Researcher: This site on the copper resistance protein CopC from Acidisoma mixes an aromatic side chain with charged groups and loop backbone, so a binder must cover greasy surface while satisfying polar neighbors.

The target is: MTIRIAAAAFAATLAFSTGAFAHAYPQTESPAKGSTIATAPTTLWIEFDDELEPAFTGMTVTDSMGMRMDSGKATVSSTDAHHLSIGLKPLAAGTYTVTWHATDTDTHKTHGSYTFTITQ

The starting 65-residue minibinder is: DEEVFQLYFGLKAFAKAGNKKAQKILKKLKKVFKKYNLDDPEDLKALLKEIAPLKKQFLKVLAEQ

Predicted structure:
Amino acid sequence: MTIRIAAAAFAATLAFSTGAFAHAYPQTESPAKGSTIATAPTTLWIEFDDELEPAFTGMTVTDSMGMRMDSGKATVSSTDAHHLSIGLKPLAAGTYTVTWHATDTDTHKTHGSYTFTITQ
Amino acid sequence: DEEVFQLYFGLKAFAKAGNKKAQKILKKLKKVFKKYNLDDPEDLKALLKEIAPLKKQFLKVLAEQ
Repeated sequence: MTIRIAAAAFAATLAFSTGAFAHAYPQTESPAKGSTIATAPTTLWIEFDDELEPAFTGMTVTDSMGMRMDSGKATVSSTDAHHLSIGLKPLAAGTYTVTWHATDTDTHKTHGSYTFTITQ
Repeated sequence: DEEVFQLYFGLKAFAKAGNKKAQKILKKLKKVFKKYNLDDPEDLKALLKEIAPLKKQFLKVLAEQ
């Protein structure tokens, strides 16, 4: 086994340990963070400020009772690696929490949450 | 899971460097990722079982270097 291969694996490990500067955060969202809207959407998306690793990026949507209201697995767009989307079950009036986690292509992990409200 | 994370990025690095066996293993791993939702604990359990042979294959690649 060559030193170069060990160094490559070691460098990947060091990249995990040195990620103090946060990178992948929501830039825009639909519904927007903290918004109140009249019409329930059928899809939720987040446009991140950095490229995402699809396998280690995801989100869930919950109602005020903590019940999952997303309809499955979140998807990173194959044509825009900044775009994360998820389908939604029918949403009644109320406040919903989006909980997300992201991994950028530099292996930095970030997470957060926000809400939106439907008045219908 | 840290194990899944390390496997993926290790394979990605070797595949980018031109290792054909790592490229092959990475393709198989990506197919497994499409099958499962890692935000579902039951899916994570099944995924870990399915990637065990891919981890063994990658360890063999590392040993041959």

How do they meet?

Modeller: Every structure and verdict on binding here is computed from a modelled interface, not measured. The binder's Val4, Phe5, Tyr8, Phe9, Phe33 and Leu38 surround target Phe56. Binder Tyr8 and Lys12 make polar contacts with target Glu53, while the loop after the binder's second helix meets target Lys73 and His101.

Researcher: What does phenylalanine in place of binder Leu62 do?

Modeller: The calculation has no real preference, so the start remains the incumbent. In the third helix, leucine grazes target Met1 and Ile5, while phenylalanine finds no lasting contact. The pose shifts, but those light touches seem dispensable.

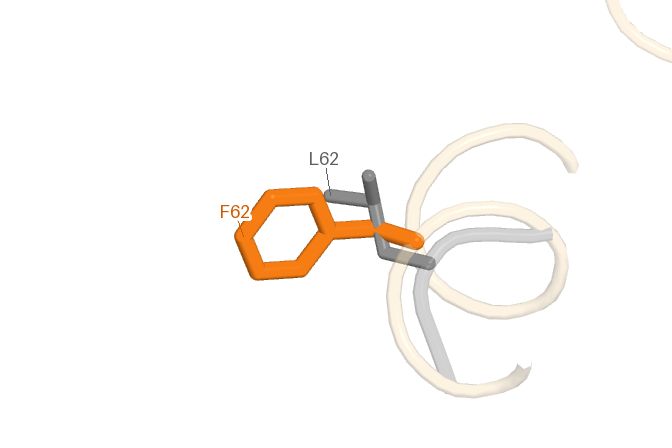
Phenylalanine (orange) in place of Leu62 (gray), with the old binder overlaid on the new pose and no target residue, otherwise blue, near enough to draw. Dashes in these pictures mark polar contacts in a single prediction; the text follows the consensus of the predictions, so the two can differ.

Researcher: And histidine in place of Phe33, in the second helix?

Modeller: It is strongly favored and becomes the incumbent. Both rings rest against target Ala55 and Phe56, and a backbone hydrogen bond to target Lys73 persists. Elsewhere, binder Tyr8 gains contact with target Ala55, and binder Lys34 and Asp39 gain hydrogen bonds to target Lys73 and Met59, respectively. A smaller, more polar ring may let these neighbors settle closer.

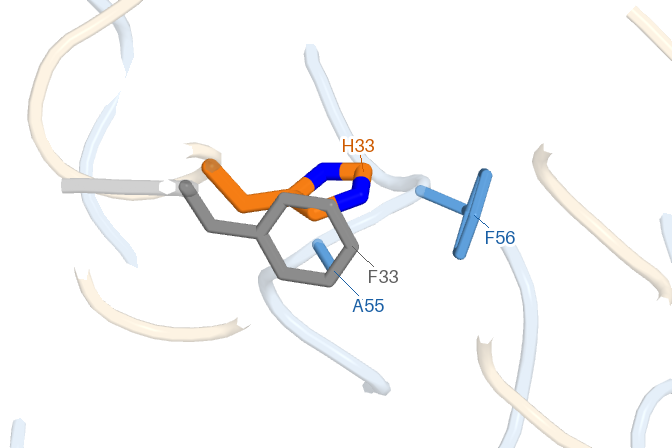
Histidine in place of Phe33, beside target Ala55 and Phe56.

Researcher: What about alanine in place of Val4, in the first helix?

Modeller: The calculation favors it, and it is carried forward. Alanine touches target Phe56 as valine does, and binder Leu38 regains contact with that ring. Less bulk here probably allows a snugger fit.

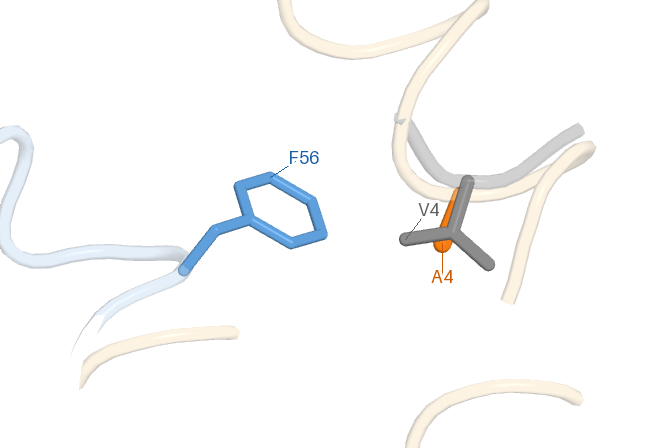
Alanine in place of Val4 beside target Phe56, with the old binder overlaid on the new pose.

Researcher: How does tyrosine in place of His33 fare?

Modeller: It is strongly disfavored. Tyrosine keeps the same contacts with target Ala55, Phe56 and Lys73, so these do not explain the drop. As with phenylalanine, the larger ring may fit less comfortably.

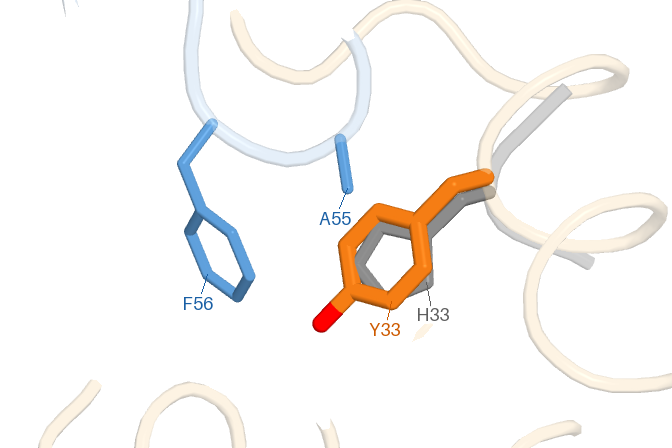
Tyrosine in place of His33, beside target Ala55 and Phe56.

Researcher: And isoleucine in place of Tyr8?

Modeller: The calculation strongly disfavors this design and cannot place it reliably. From the first helix, tyrosine hydrogen-bonds to target Glu53 and lies against Glu53, Ala55 and Phe56. Isoleucine lacks both the hydroxyl and the ring, and either loss could matter.

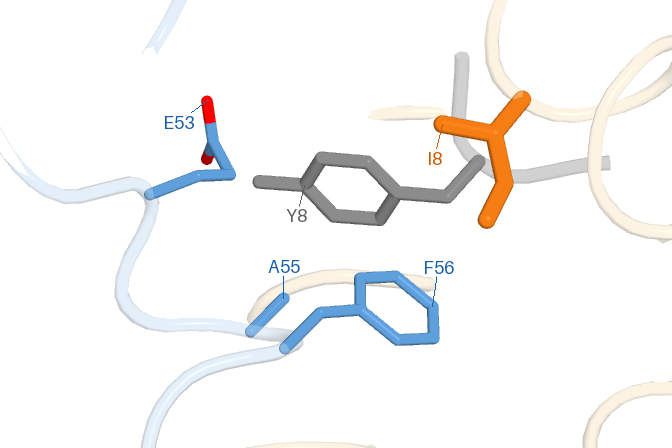
Isoleucine in place of Tyr8, overlaid on the earlier pose beside target Glu53, Ala55 and Phe56.

Researcher: What happens with tyrosine in place of Asp39, in the loop?

Modeller: That replacement is disfavored. Aspartate touches target Thr60 and hydrogen-bonds to target His101, with further bonds, involving backbone, to Met59 and Arg68. Tyrosine instead bonds to the backbone of target Phe56 and lies along Phe56, Thr57, Gly58 and His101. Neighbors gain some contacts and lose others, apparently without making up for aspartate's network.

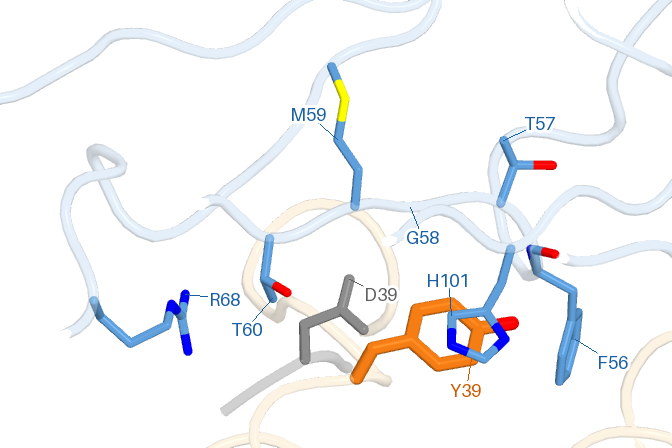
Tyrosine in place of Asp39, with target Phe56 through Thr60, Arg68 and His101.

Researcher: Suppose a design has glycine in place of Ala13, aspartate in place of Lys34 and lysine in place of Ala46.

Modeller: It is neither favored nor disfavored, and the incumbent stays. Binder positions 13 and 46 have no stable target contact before or after. Position 34 bonds to target Lys73 through backbone, which may explain why reversing its charge is tolerated. Binder His33 gains a bond to the backbone of target Ala55, without evident benefit.

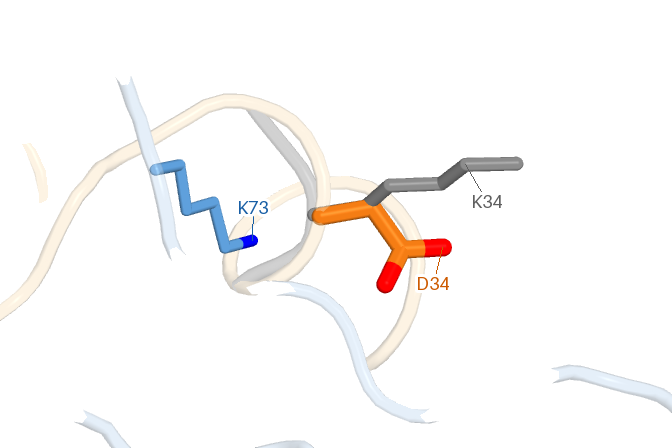
Aspartate in place of Lys34, beside target Lys73.

Researcher: And alanine in place of Lys34 alone?

Modeller: The calculation is again indifferent, so lysine stays. The backbone bond to target Lys73 survives, suggesting that this second-helix side chain contributes little.

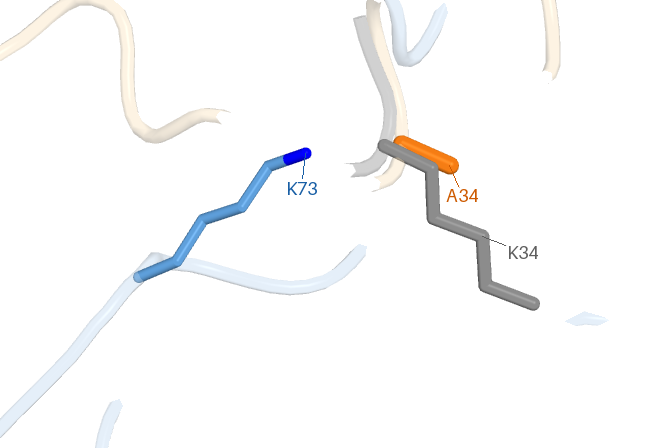
Alanine in place of Lys34, beside target Lys73.

Researcher: What about tryptophan in place of His33?

Modeller: It is heavily disfavored by the calculation. Tryptophan keeps histidine's contacts and adds a hydrogen bond to the backbone of target Ala55. However, binder Ala4, Phe5 and Lys34 lose contacts with target Phe56, Thr103 and Lys73, respectively. The bulky ring may prop the interface open.

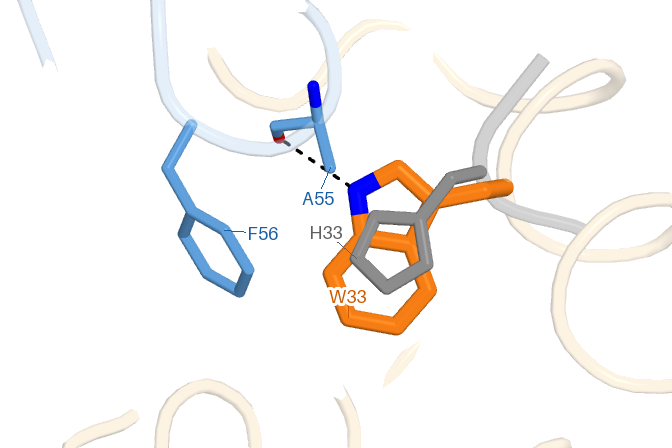
Tryptophan in place of His33, beside target Ala55 and Phe56.

Researcher: How does valine in place of Gln6 compare?

Modeller: It comes out about level and is not kept. Neither residue holds a target contact from this first-helix position, consistent with an unchanged prediction.

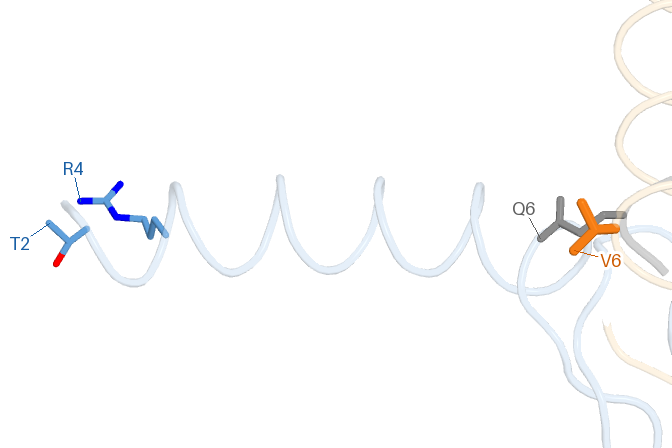
Valine in place of Gln6, with target Thr2 and Arg4.

Researcher: And threonine in place of Leu11, with lysine in place of Leu44?

Modeller: The pair is favored, and both join the incumbent. These positions, in the first and third helices, have no persistent target contact in either design. Binder His33 gains the bond to target Ala55, but that also appears in designs that are not favored. The contacts leave the gain unexplained, and neither replacement can be credited alone.

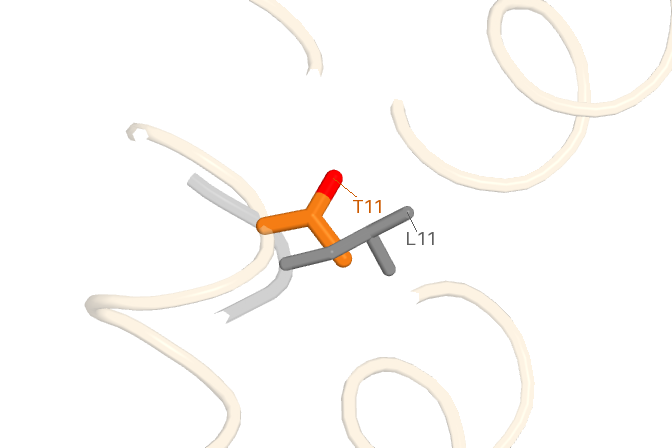
Threonine in place of Leu11, with no target residue near enough to draw.

Researcher: What of tryptophan in place of His33, tyrosine in place of Asn37 and glutamine in place of Asp39?

Modeller: Together they are strongly disfavored. In the incumbent, these positions engage target residues including Phe56, Lys73 and His101, but the variant has no trustworthy pose to compare. Tryptophan is already costly alone, so the roles of the other two are uncertain.

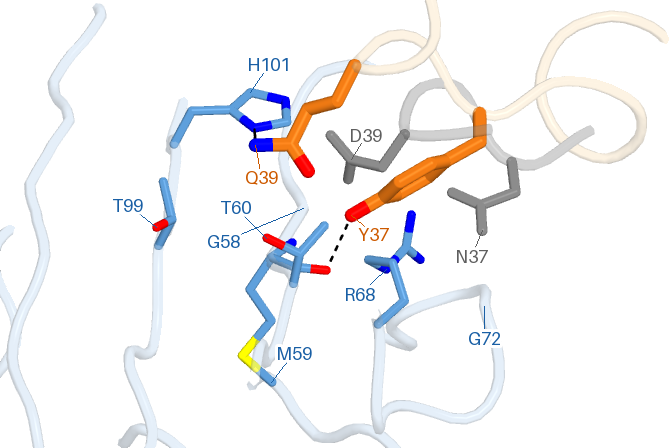
Glutamine in place of Asp39 and tyrosine in place of Asn37, with target residues including Met59, Arg68, Gly72 and His101.

Researcher: And leucine in place of Ala4, with asparagine in place of Asp39?

Modeller: The calculation strongly disfavors the combination. Leucine only brushes target Phe56, asparagine holds none of aspartate's contacts, and binder His33 and Lys34 lose their hydrogen bonds to the target. Added bulk at position 4, lost charge at 39, or both could be responsible.

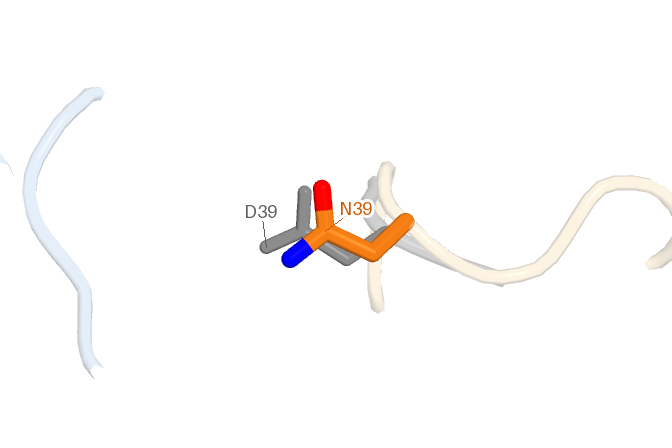
Asparagine in place of Asp39, with the old binder overlaid on the new pose and no target residue within drawing range.

Researcher: Consider methionine in place of Ala4, histidine in place of Phe5 and tryptophan in place of Asn37.

Modeller: This design is disfavored by a wide margin. Methionine still meets target Phe56, and tryptophan reaches beyond target Lys73 to Arg68 and Gly72. Histidine keeps target Thr107 and Lys109 but loses Phe56 and Thr103, while binder His33 and Asp39 each lose a hydrogen bond. Reduced hydrophobic cover may contribute, though no replacement is isolated.

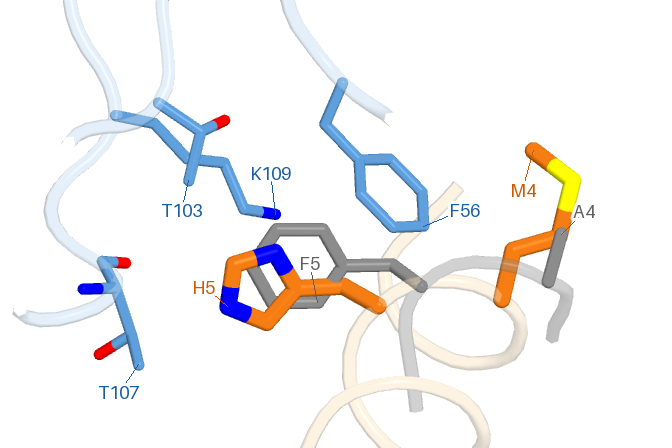
Histidine in place of Phe5 and methionine in place of Ala4, with target Phe56, Thr103, Thr107 and Lys109.

Researcher: What about phenylalanine in place of Leu26, glutamine in place of Leu38 and glutamate in place of Gln57?

Modeller: The calculation favors this design, making it the incumbent. Binder position 38, in the loop, trades contact with target Phe56 for hydrogen bonds to the backbone of target Ala55 and Thr57, plus contact with His101. Binder His33 loses its bond to target Ala55. An amide plausibly suits this backbone, since it both donates and accepts hydrogen bonds. Binder positions 26 and 57 make no lasting target contact, but may share the credit.

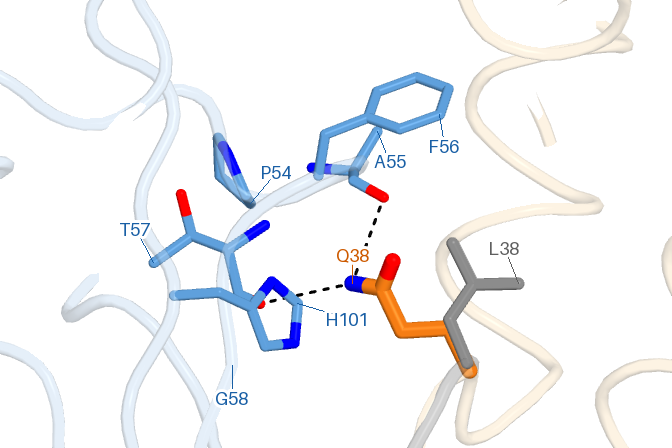
Glutamine in place of Leu38 near target Pro54 through Gly58 and His101, with the old binder overlaid on the new pose.

Researcher: And glutamine in place of Glu2, tyrosine in place of Asp39 and glutamine in place of Glu64?

Modeller: That set is strongly disfavored. Binder position 2 loses a salt bridge to target Lys109, while position 64 remains unengaged. Tyrosine keeps bonds to target Met59 and His101 but not Arg68, and binder Ala4, His33 and Gln38 each lose a contact, although Asn37 gains one. Removing acids near target Lys109 and Arg68 may be part of the cost.

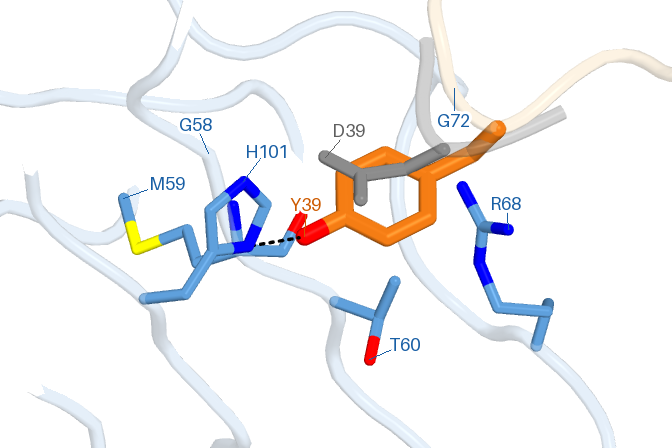
Tyrosine in place of Asp39, with target residues including Met59, Thr60, Arg68 and His101.

Researcher: How about isoleucine in place of Phe5, arginine in place of Asn37 and isoleucine in place of Leu62?

Modeller: The calculation heavily disfavors them. Binder position 5 keeps target Phe56 but loses Thr103, Thr107 and Lys109. Position 37 leaves target Lys73 for Gly72 and brings positive charge near target Arg68, while binder position 62 stays unengaged. Other contacts rearrange, including a new salt bridge from binder Asp39 to target Arg68, but lost packing and repulsion probably outweigh the gains.

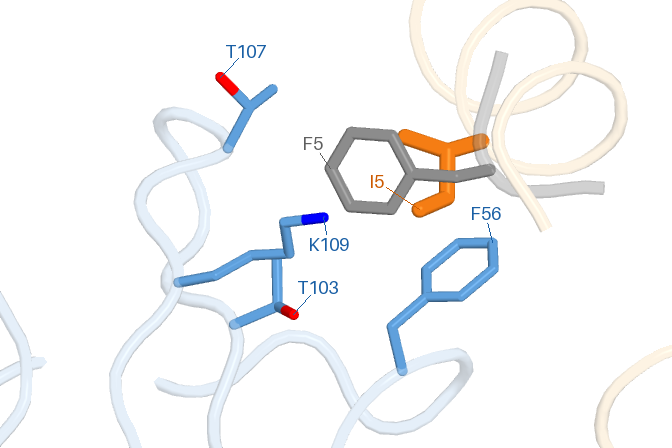
Isoleucine in place of Phe5, with target Phe56, Thr103, Thr107 and Lys109.

Researcher: Which design ranks highest overall?

Modeller: The incumbent carrying Ala4, Thr11, Phe26, His33, Gln38, Lys44 and Glu57 is strongly favored over the start, with a confidently predicted interface.

Its sequence is: DEEAFQLYFGTKAFAKAGNKKAQKIFKKLKKVHKKYNQDDPEDKKALLKEIAPLKKEFLKVLAEQ

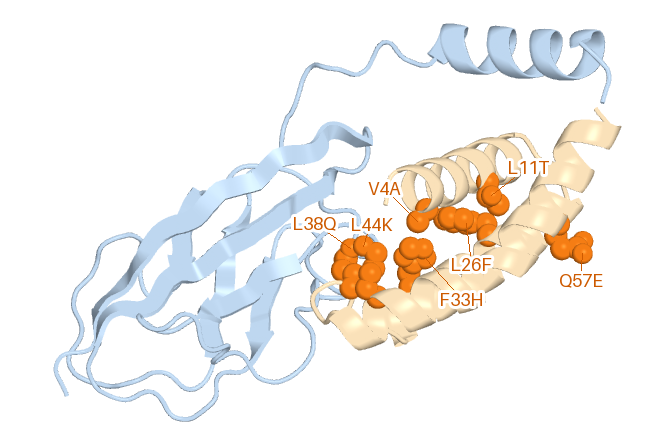
The whole final complex, with the target pale blue, the binder pale orange and side chains that differ from the start as orange spheres.

Researcher: What does this target want from a binder?

Modeller: The predictions favor surrounding target Phe56 with aromatic binder residues Phe5, Tyr8 and Phe9, a small alanine at 4 and a compact histidine at 33. Around that core, the preferred design pairs binder Tyr8 and Lys12 with target Glu53, and binder Glu2 with target Lys109, although Phe9 and Lys12 are never varied. In the binder's loop, the predictions favor aspartate at 39 and, less certainly, glutamine at 38, meeting target backbone and His101.

They argue against larger rings at 33, isoleucine at 8 and tyrosine at 39. Combined replacements also caution against bulk at 4, giving up phenylalanine at 5 and positive charge beside target Arg68.